Minibinder design against an alphaproteobacterial alpha/beta fold hydrolase

A loop tryptophan is the landmark of this site on an alpha/beta fold hydrolase from Alphaproteobacteria. It lies between a helix and a largely hydrophobic beta strand, and an 85-residue minibinder is modelled against all three. The structures and effects described here come from a structural model and are plausible predictions that no experiment has checked.

Target, possibly one domain of the full protein: MGAATLSGTARGEVASSTLVSRVFSSPRHTTHYLESGPVGGPLIIFLHGFPSLSLIWRAQMDAFAADGWHCIAPDMRGYGGSSAPSNKDAYAMKEIVADMVELHDHLGGKPAIWVGHDWGSIVTGAVAT

Starting binder: QHHFFDFGGEKLSPEDMRKIFRVIARLLYKIREQYAGADRRNIIVVIEFKGDKVILTVIINKDGKQEVRRLEYTIKELYELAKQL

Predicted structure:
Amino acid sequence: MGAATLSGTARGEVASSTLVSRVFSSPRHTTHYLESGPVGGPLIIFLHGFPSLSLIWRAQMDAFAADGWHCIAPDMRGYGGSSAPSNKDAYAMKEIVADMVELHDHLGGKPAIWVGHDWGSIVTGAVAT
Amino acid sequence: QHHFFDFGGEKLSPEDMRKIFRVIARLLYKIREQYAGADRRNIIVVIEFKGDKVILTVIINKDGKQEVRRLEYTIKELYELAKQL
């Protein structure tokens, strides 16, 4: 509140370099994800591989956010802050794709760039329908 | 602690990696603009790191048709593009 001068409030941090943790829950799944960049920017979603976490994308998210992208990096099913059911059938490809479809709809369903390595088939499956 | 991609035995500084990803971001921005009328959920870019190469596979659905474009760059090519930006 002390930075109430109109010009003085610009001394804050560089917003494009700040990752924010978010959680989205549906009846079937909870996804934790990292977010950076301007909300109105073009949407880009980074999918990590095994074994990994959303945080592996921090450097890439910082670079894309600095160029105006709205960046999202979820923890995939079974990892980090996302749902981690104990039974193997819960990790079928269709469940992982459904998680990503639900997340995309939660974000507004607008066109997105999906980025992944090692998990290219999952990214393809998420948007093939 | 940062993860660095090993590109043919060269280790890139964090500054160089940021420059390279900014080049990639601008390339993807141009691709997205070219397909502004595409289906809202069907612009997919798969990035593969193979040795010293970065492979971008872009899959776009528009008007019921699918277009696939493959762009391949070495790290050296990305460095040269970065100098132009």

At the start, the binder's first helix lies across target Gln60, Ala63, Phe64, Asp67, Trp69 and Pro42. Its third strand runs beside the target strand from Ile113 to His117, with backbone hydrogen bonds from binder Val45 and Ile47 to target Trp114 and Gly116. Swaps are always in the binder. Each mutant is made from, and compared with, the current lead, initially the starting design.

Mutant 1. With Y29M, A36M and I47E, the design is expected to be a much stronger binder. On the first helix, Met29 keeps the tyrosine's contacts with target Pro42 and Trp69. Binder loop residue 36 had no lasting contact as alanine, but as methionine it reaches target Pro111 and Ala112. On the strand, Glu47 gives up the isoleucine's contact with target Val115, keeps the backbone bond to Gly116 and adds hydrogen bonds to Gln60 and His117. The binder repositions, gaining hydrogen bonds from its Ala25 backbone to target Trp69 and from its Asn42 to the target Ala112 backbone. Both the added hydrophobic contact and the polar pairing may help, though this mutant cannot separate them. It becomes the current lead, and all three swaps carry forward.

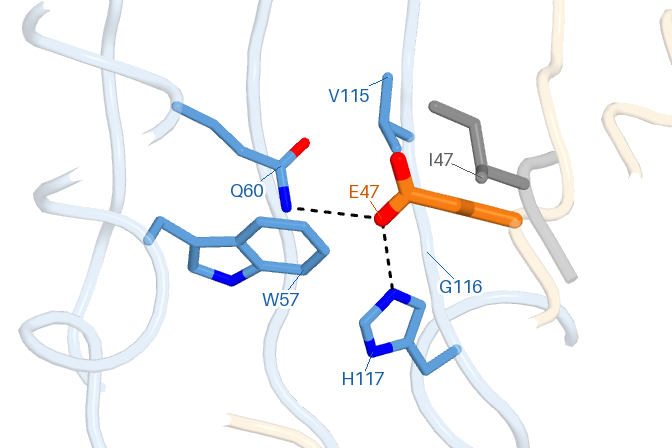
Close-up of I47E, with the old side chain in gray, the new one in orange and target residues, including Gln60, Val115 and His117, in blue. Throughout, dashed lines are the polar contacts of just the one model drawn; the description keeps to bonds found in a majority of the models.

Mutant 2. F21D is predicted to destabilize the complex. Phe21, on the binder's first helix, rests against target Ala59 and Gln60, while aspartate reaches only Gln60. A small charged group is probably a poor substitute for a ring that covers this stretch of target helix, and it finds no positive partner there. Phe21 stays.

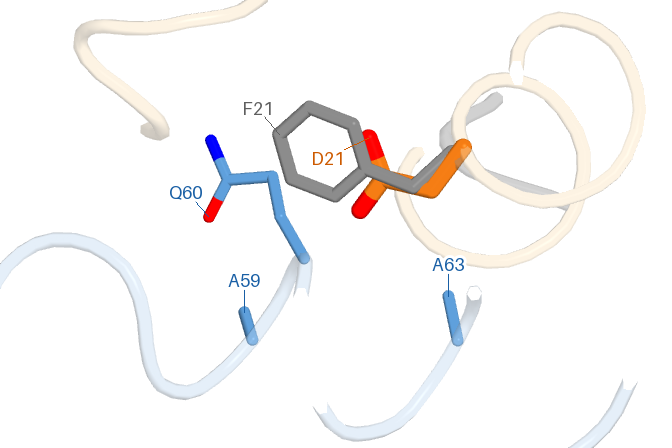
Close-up of F21D with target Ala59, Gln60 and Ala63.

Mutant 3. Q1R, R22W and F49I together make the design far less likely to bind, by the model. The binder cannot be placed reliably, so there are no new contacts to read. In the current lead, its Gln1 has no regular partner, its strand residue Phe49 only grazes target Gln60 and His117, and its helix residue Arg22 touches target Ala63 and forms a salt bridge with Asp67. Tryptophan cannot supply that charge pair, making R22W a suspect, although the swaps are not separated. None is kept.

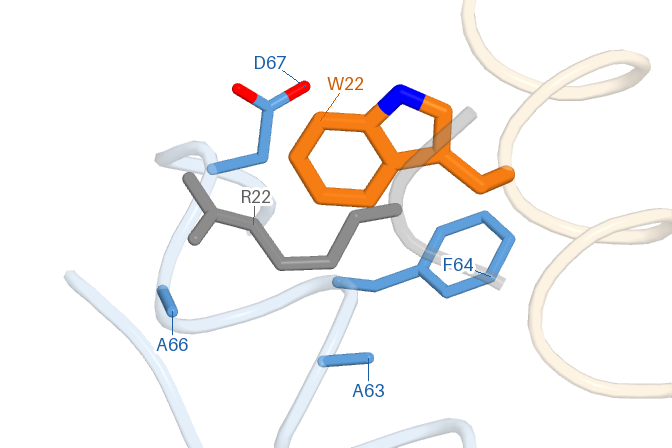
Close-up of R22W with target Ala63, Phe64, Ala66 and Asp67.

Mutant 4. For Q1S, R22Y and M36R, computed binding goes down sharply. Binder residue 1 stays out of contact. Tyr22 lies against target Asp67 but lacks the arginine's salt bridge and its contact with Ala63, while Arg36 lets go of target Pro111 and Ala112, a nonpolar patch with little to offer a charge. The hydrogen bond from binder Ala25 to target Trp69 also disappears. These losses plausibly outweigh a new contact between binder Phe4 and target Ile56, and the current lead stands.

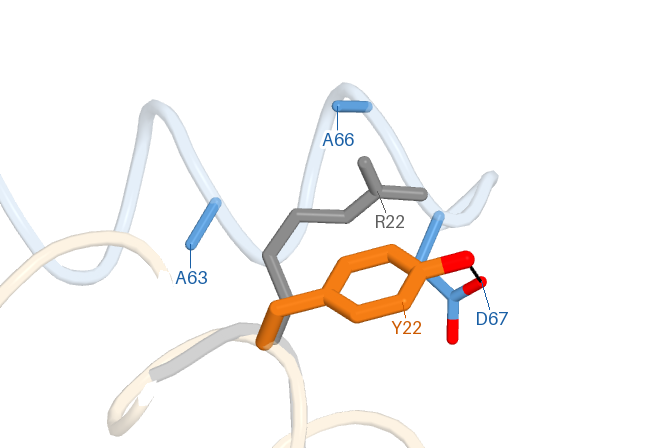
Close-up of R22Y with target Ala63, Ala66 and Asp67.

Mutant 5. The combination of R26E, M29W and V45N is expected to be a much weaker binder. On the helix, Glu26 replaces a salt bridge to target Asp67 with a negative charge close to it. Trp29 still meets target Pro42 and Trp69, and adds contact with Gly68 and hydrogen bonds to Asp67. As the binder moves, Asn45 hydrogen-bonds to target Ser121 and Thr124, abandoning the valine's contacts with Ile113 and Val115 and its backbone bonds to Trp114 and Gly116. Charge repulsion and disrupted strand pairing are both likely costs, which the new hydrogen bonds do not appear to repay. The swaps are dropped.

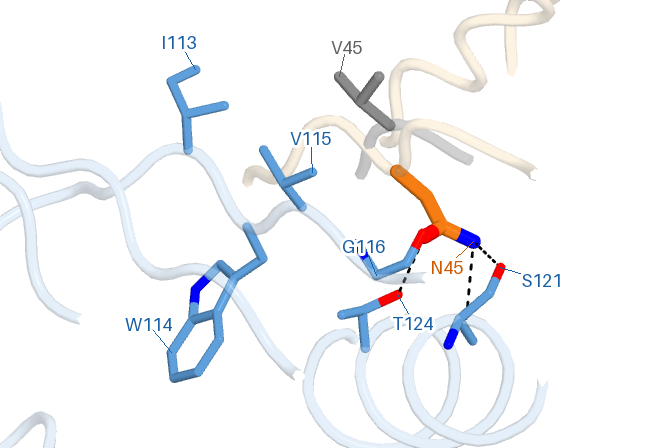
Close-up of V45N with target Ile113 to Gly116, Ser121 and Thr124.

Mutant 6. With E47M alone, computed binding goes down. Methionine keeps the backbone bond to target Gly116 and leans on Val115, much as the original isoleucine did, but the hydrogen bonds to Gln60 and His117 are gone. Binder Asn42 also loses a hydrogen bond to target Trp114, and binder Val45 its contact with Val115. This single swap suggests that the glutamate's polar contacts serve the site better than a hydrophobic side chain does, so Glu47 is retained.

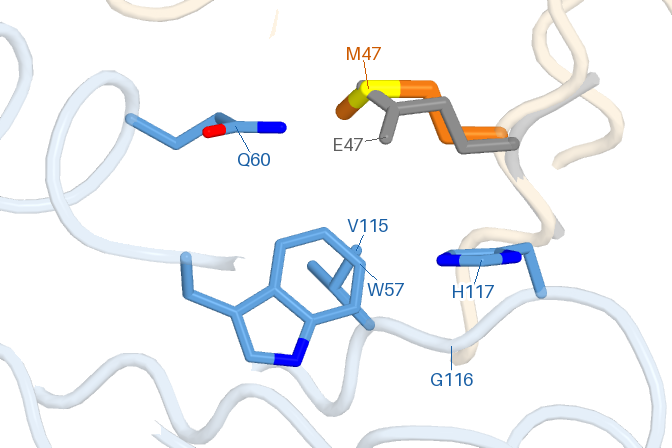
Close-up of E47M with target Gln60, Val115, Gly116 and His117.

Mutant 7. R41I leaves the design less likely to bind, by the model. Either side chain at this binder loop position only brushes target Pro111, so direct contacts do not explain the result. Nearby, binder Met36 loses target Ala112, binder Arg40 loses Pro111, and binder Asn42 loses its bond to the Ala112 backbone. The branched isoleucine may alter the loop's shape and draw its neighbors away. Arg41 stays.

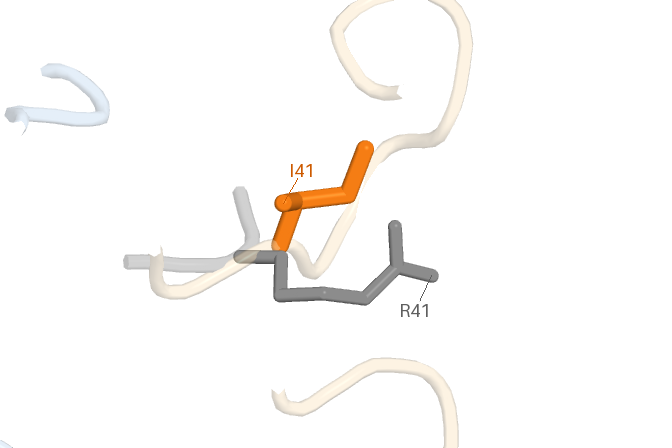
Close-up of R41I, with no target residue near enough to be drawn.

Mutant 8. A25L is predicted to destabilize the complex severely. Ala25, on the binder's first helix, sits against target Phe64 while its backbone hydrogen-bonds to Trp69. With leucine, the model finds no dependable arrangement of the two proteins. The likely reason is space: the helix approaches so closely here that a larger side chain may not fit, however well it matches aromatic neighbors chemically. The alanine is kept.

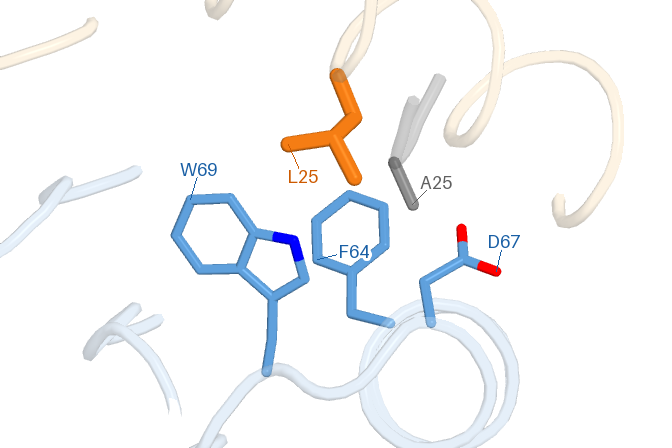
Close-up of A25L with target Phe64, Asp67 and Trp69.

Mutant 9. Q1P, R22N and V45Y send computed binding far down. Binder Pro1 makes only glancing contact with target Phe50, and the short, neutral Asn22 hardly reaches target Ala63 and Asp67, losing the salt bridge. Tyr45 touches target Trp114 and Gly120 but lacks the valine's backbone bonds. In the displaced binder, Arg40 trades target Pro111 for a salt bridge with Asp105. Weakening the helix and strand contacts together probably accounts for the drop, and nothing carries forward.

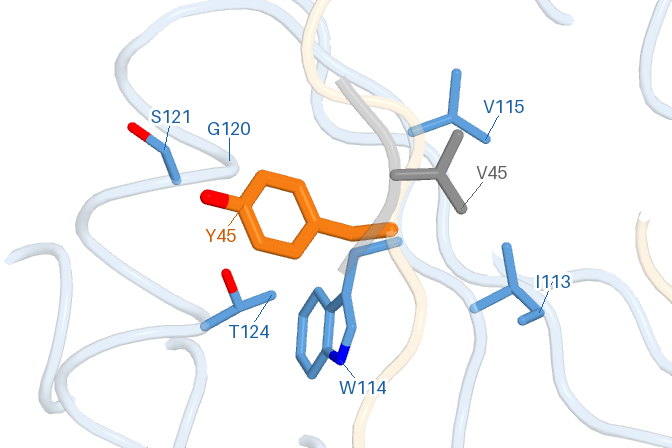
Close-up of V45Y with target Ile113, Trp114, Val115 and Gly120.

Mutant 10. A design carrying R32Y, M36Q and V45H is much less likely to bind, by the model. On the helix, Tyr32 keeps the arginine's contacts with target Pro42 and Trp69, adding Ile113 and a hydrogen bond to the Pro111 backbone. However, polar Gln36 leaves target Pro111 and Ala112, and His45 touches Thr124 instead of pairing with the target strand. The binder shifts, and its Asn42 loses hydrogen bonds to target Ala112 and Trp114. Any benefit from the tyrosine could be masked by these losses. The current lead is unchanged.

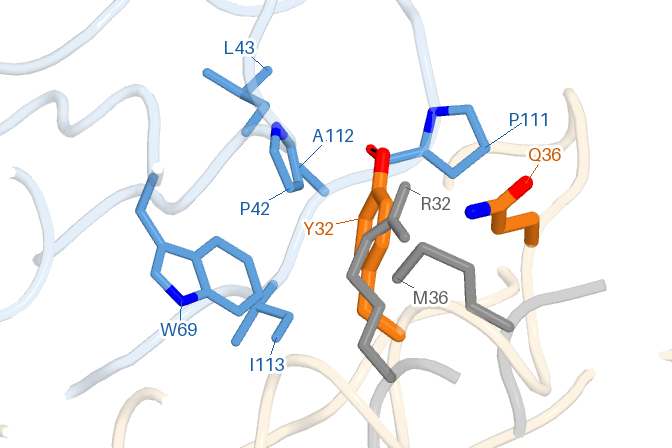
Close-up of R32Y and M36Q with target Pro42, Trp69, Pro111, Ala112 and Ile113.

Mutant 11. R18Y is predicted to stabilize the complex. Arg18, early in the binder's first helix, only skims target Ala63, whereas tyrosine settles against both Asp62 and Ala63. The binder adjusts so that its Arg22 and Ala25 lie against target Asp67, though its Arg40 leaves Pro111. A flat ring probably covers this part of the target helix better than a flexible arginine, which forms no salt bridge here despite the nearby aspartate. This mutant becomes the current lead, carrying Tyr18 forward.

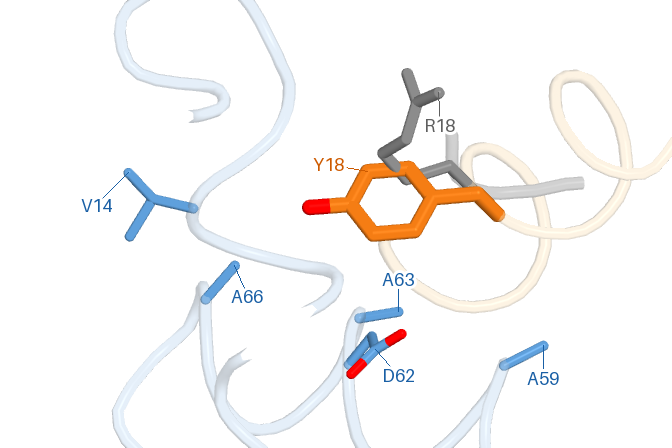
Close-up of R18Y with target residues including Ala59, Asp62, Ala63 and Ala66.

Mutant 12. V46K leaves computed binding about level. Val46, on the binder's third strand, is only just in reach of target Gly116. The longer lysine touches target Ser121, and a shift of the binder returns its Arg40 to target Pro111. These contacts seem too peripheral to matter much, and the swap is not adopted.

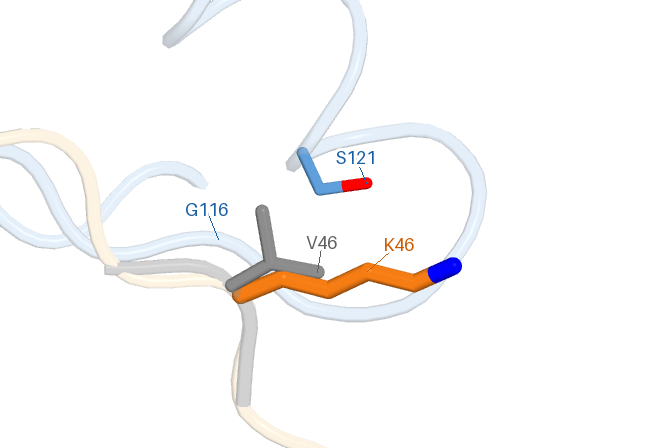
Close-up of V46K with target Gly116 and Ser121.

Mutant 13. With Y79L, the design is about as likely to bind as before, by the model. Neither side chain, on the binder's second helix, makes sustained contact with the target. The binder moves, but the outcome fits a position outside the interface. Tyr79 stays.

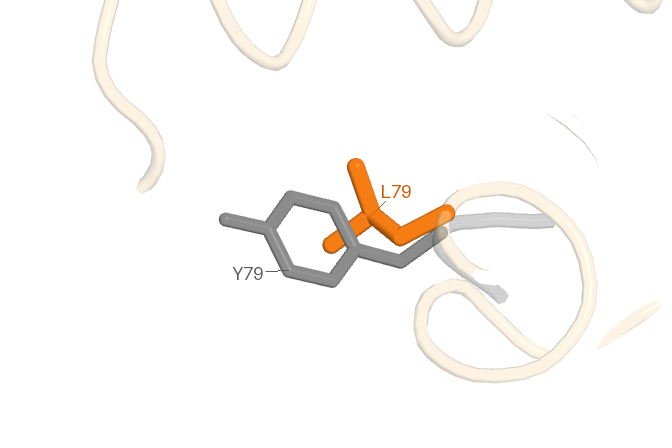
Close-up of Y79L, with no target residue within drawing range.

Mutant 14. R22S, V45T and E47D are expected to give a far weaker binder. Ser22 scarcely reaches target Ala63 and Asp67 and forms no salt bridge. Thr45, though shaped like valine, touches target Gly120 in place of Val115 and loses the backbone bonds to Trp114 and Gly116. Asp47 has the glutamate's charge but is one carbon shorter, and holds no lasting contact. The binder moves, and its Tyr18 and Ile24 leave target Asp62 and Phe64, respectively. Length and polarity may both matter, but no one swap can be blamed. All are discarded.

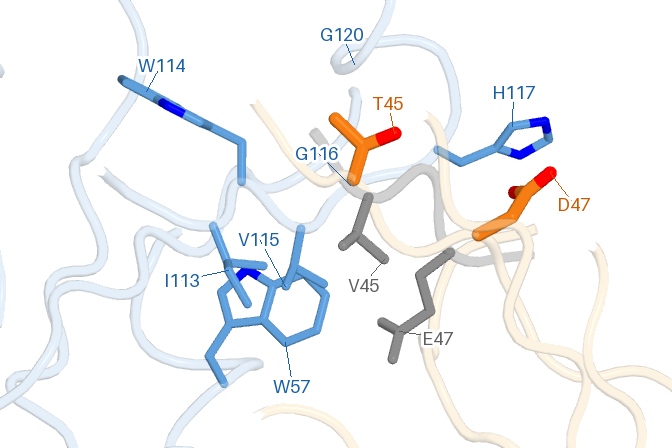
Close-up of V45T and E47D with target Ile113 to His117 and Gly120.

Mutant 15. Together, R22K, I43M and F49M are predicted to destabilize the complex greatly. Lys22 keeps the salt bridge to target Asp67 and the contact with Ala63, but lacks the arginine's close fit against Ala66 and Asp67. On the strand, Met43 preserves the backbone bonds to target Ala112 and Trp114 and the contact with Ile113, while Met49 loses the phenylalanine's contact with His117. Binder Ala25 also eases away from target Asp67, and binder Glu47 from His117. These modest changes only partly explain so large a drop, but keeping the salt bridge is not enough in this combination. The current lead stands.

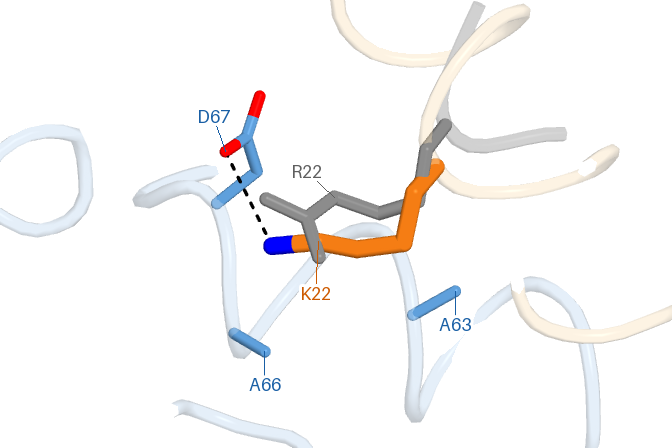
Close-up of R22K with target Ala63, Ala66 and Asp67.

Mutant 16. On its own, R22V makes computed binding go down steeply, and the model cannot settle on a position for the binder. Arg22 spans target Ala63, Ala66 and Asp67 and pairs with the aspartate's charge. Valine is short, neutral and poorly suited to helices. With the other replacements tried here, this suggests that the site favors arginine's reach and shape as well as its charge. Arg22 is retained.

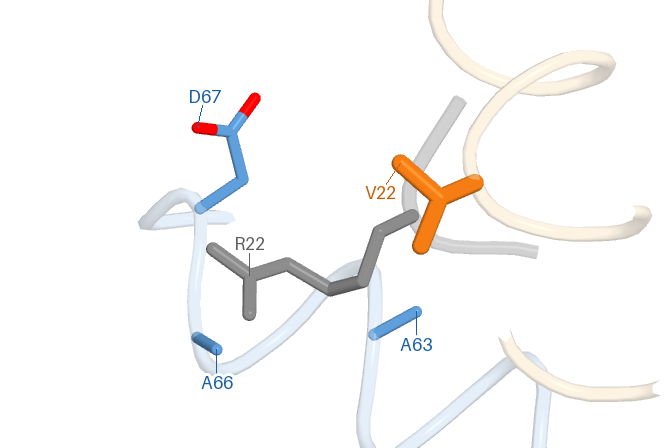
Close-up of R22V with target Ala63, Ala66 and Asp67.

The best design overall is mutant 11, which differs from the start by R18Y, Y29M, A36M and I47E. It is expected to be a much stronger binder than the starting design, and its interface is modelled with confidence.

Final binder: QHHFFDFGGEKLSPEDMYKIFRVIARLLMKIREQYMGADRRNIIVVEEFKGDKVILTVIINKDGKQEVRRLEYTIKELYELAKQL

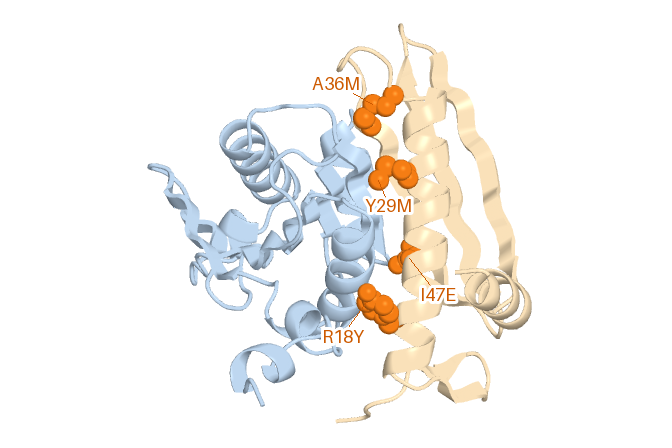
The whole final complex, with the target in pale blue, the binder in pale orange and side chains that differ from the start as orange spheres.

The predictions favor a binder that holds the target's helix and strand at once. On the binder's helix, they favor aromatic Tyr18 and Phe21 over target Ala59 to Ala63, arginine at 22 facing Asp67, and a small Ala25 beside Phe64 and Trp69, each supported by a single swap. Binder Arg26 adds another salt bridge to target Asp67, while binder Ile24, Leu28, Met29 and Arg32 cover the surface formed by target Phe64, Trp69 and Pro42.

Along the target strand, the predictions favor backbone pairing through binder Ile43, Val45 and Glu47, with the glutamate also hydrogen-bonding to target Gln60 and His117. Hydrophobic Met36 against target Pro111 and Ala112, compact Val45, and Phe49 against target His117 all look useful, although their replacements are tested only in combination. Binder positions 46 and 79 each tolerate the swap tried. The changes to avoid, by these predictions, are bulk at binder position 25, loss of Arg22, aspartate at 21, isoleucine at 41 and a hydrophobic residue at 47, and, less certainly, negative charge near target Asp67 and polar or large side chains at binder position 45.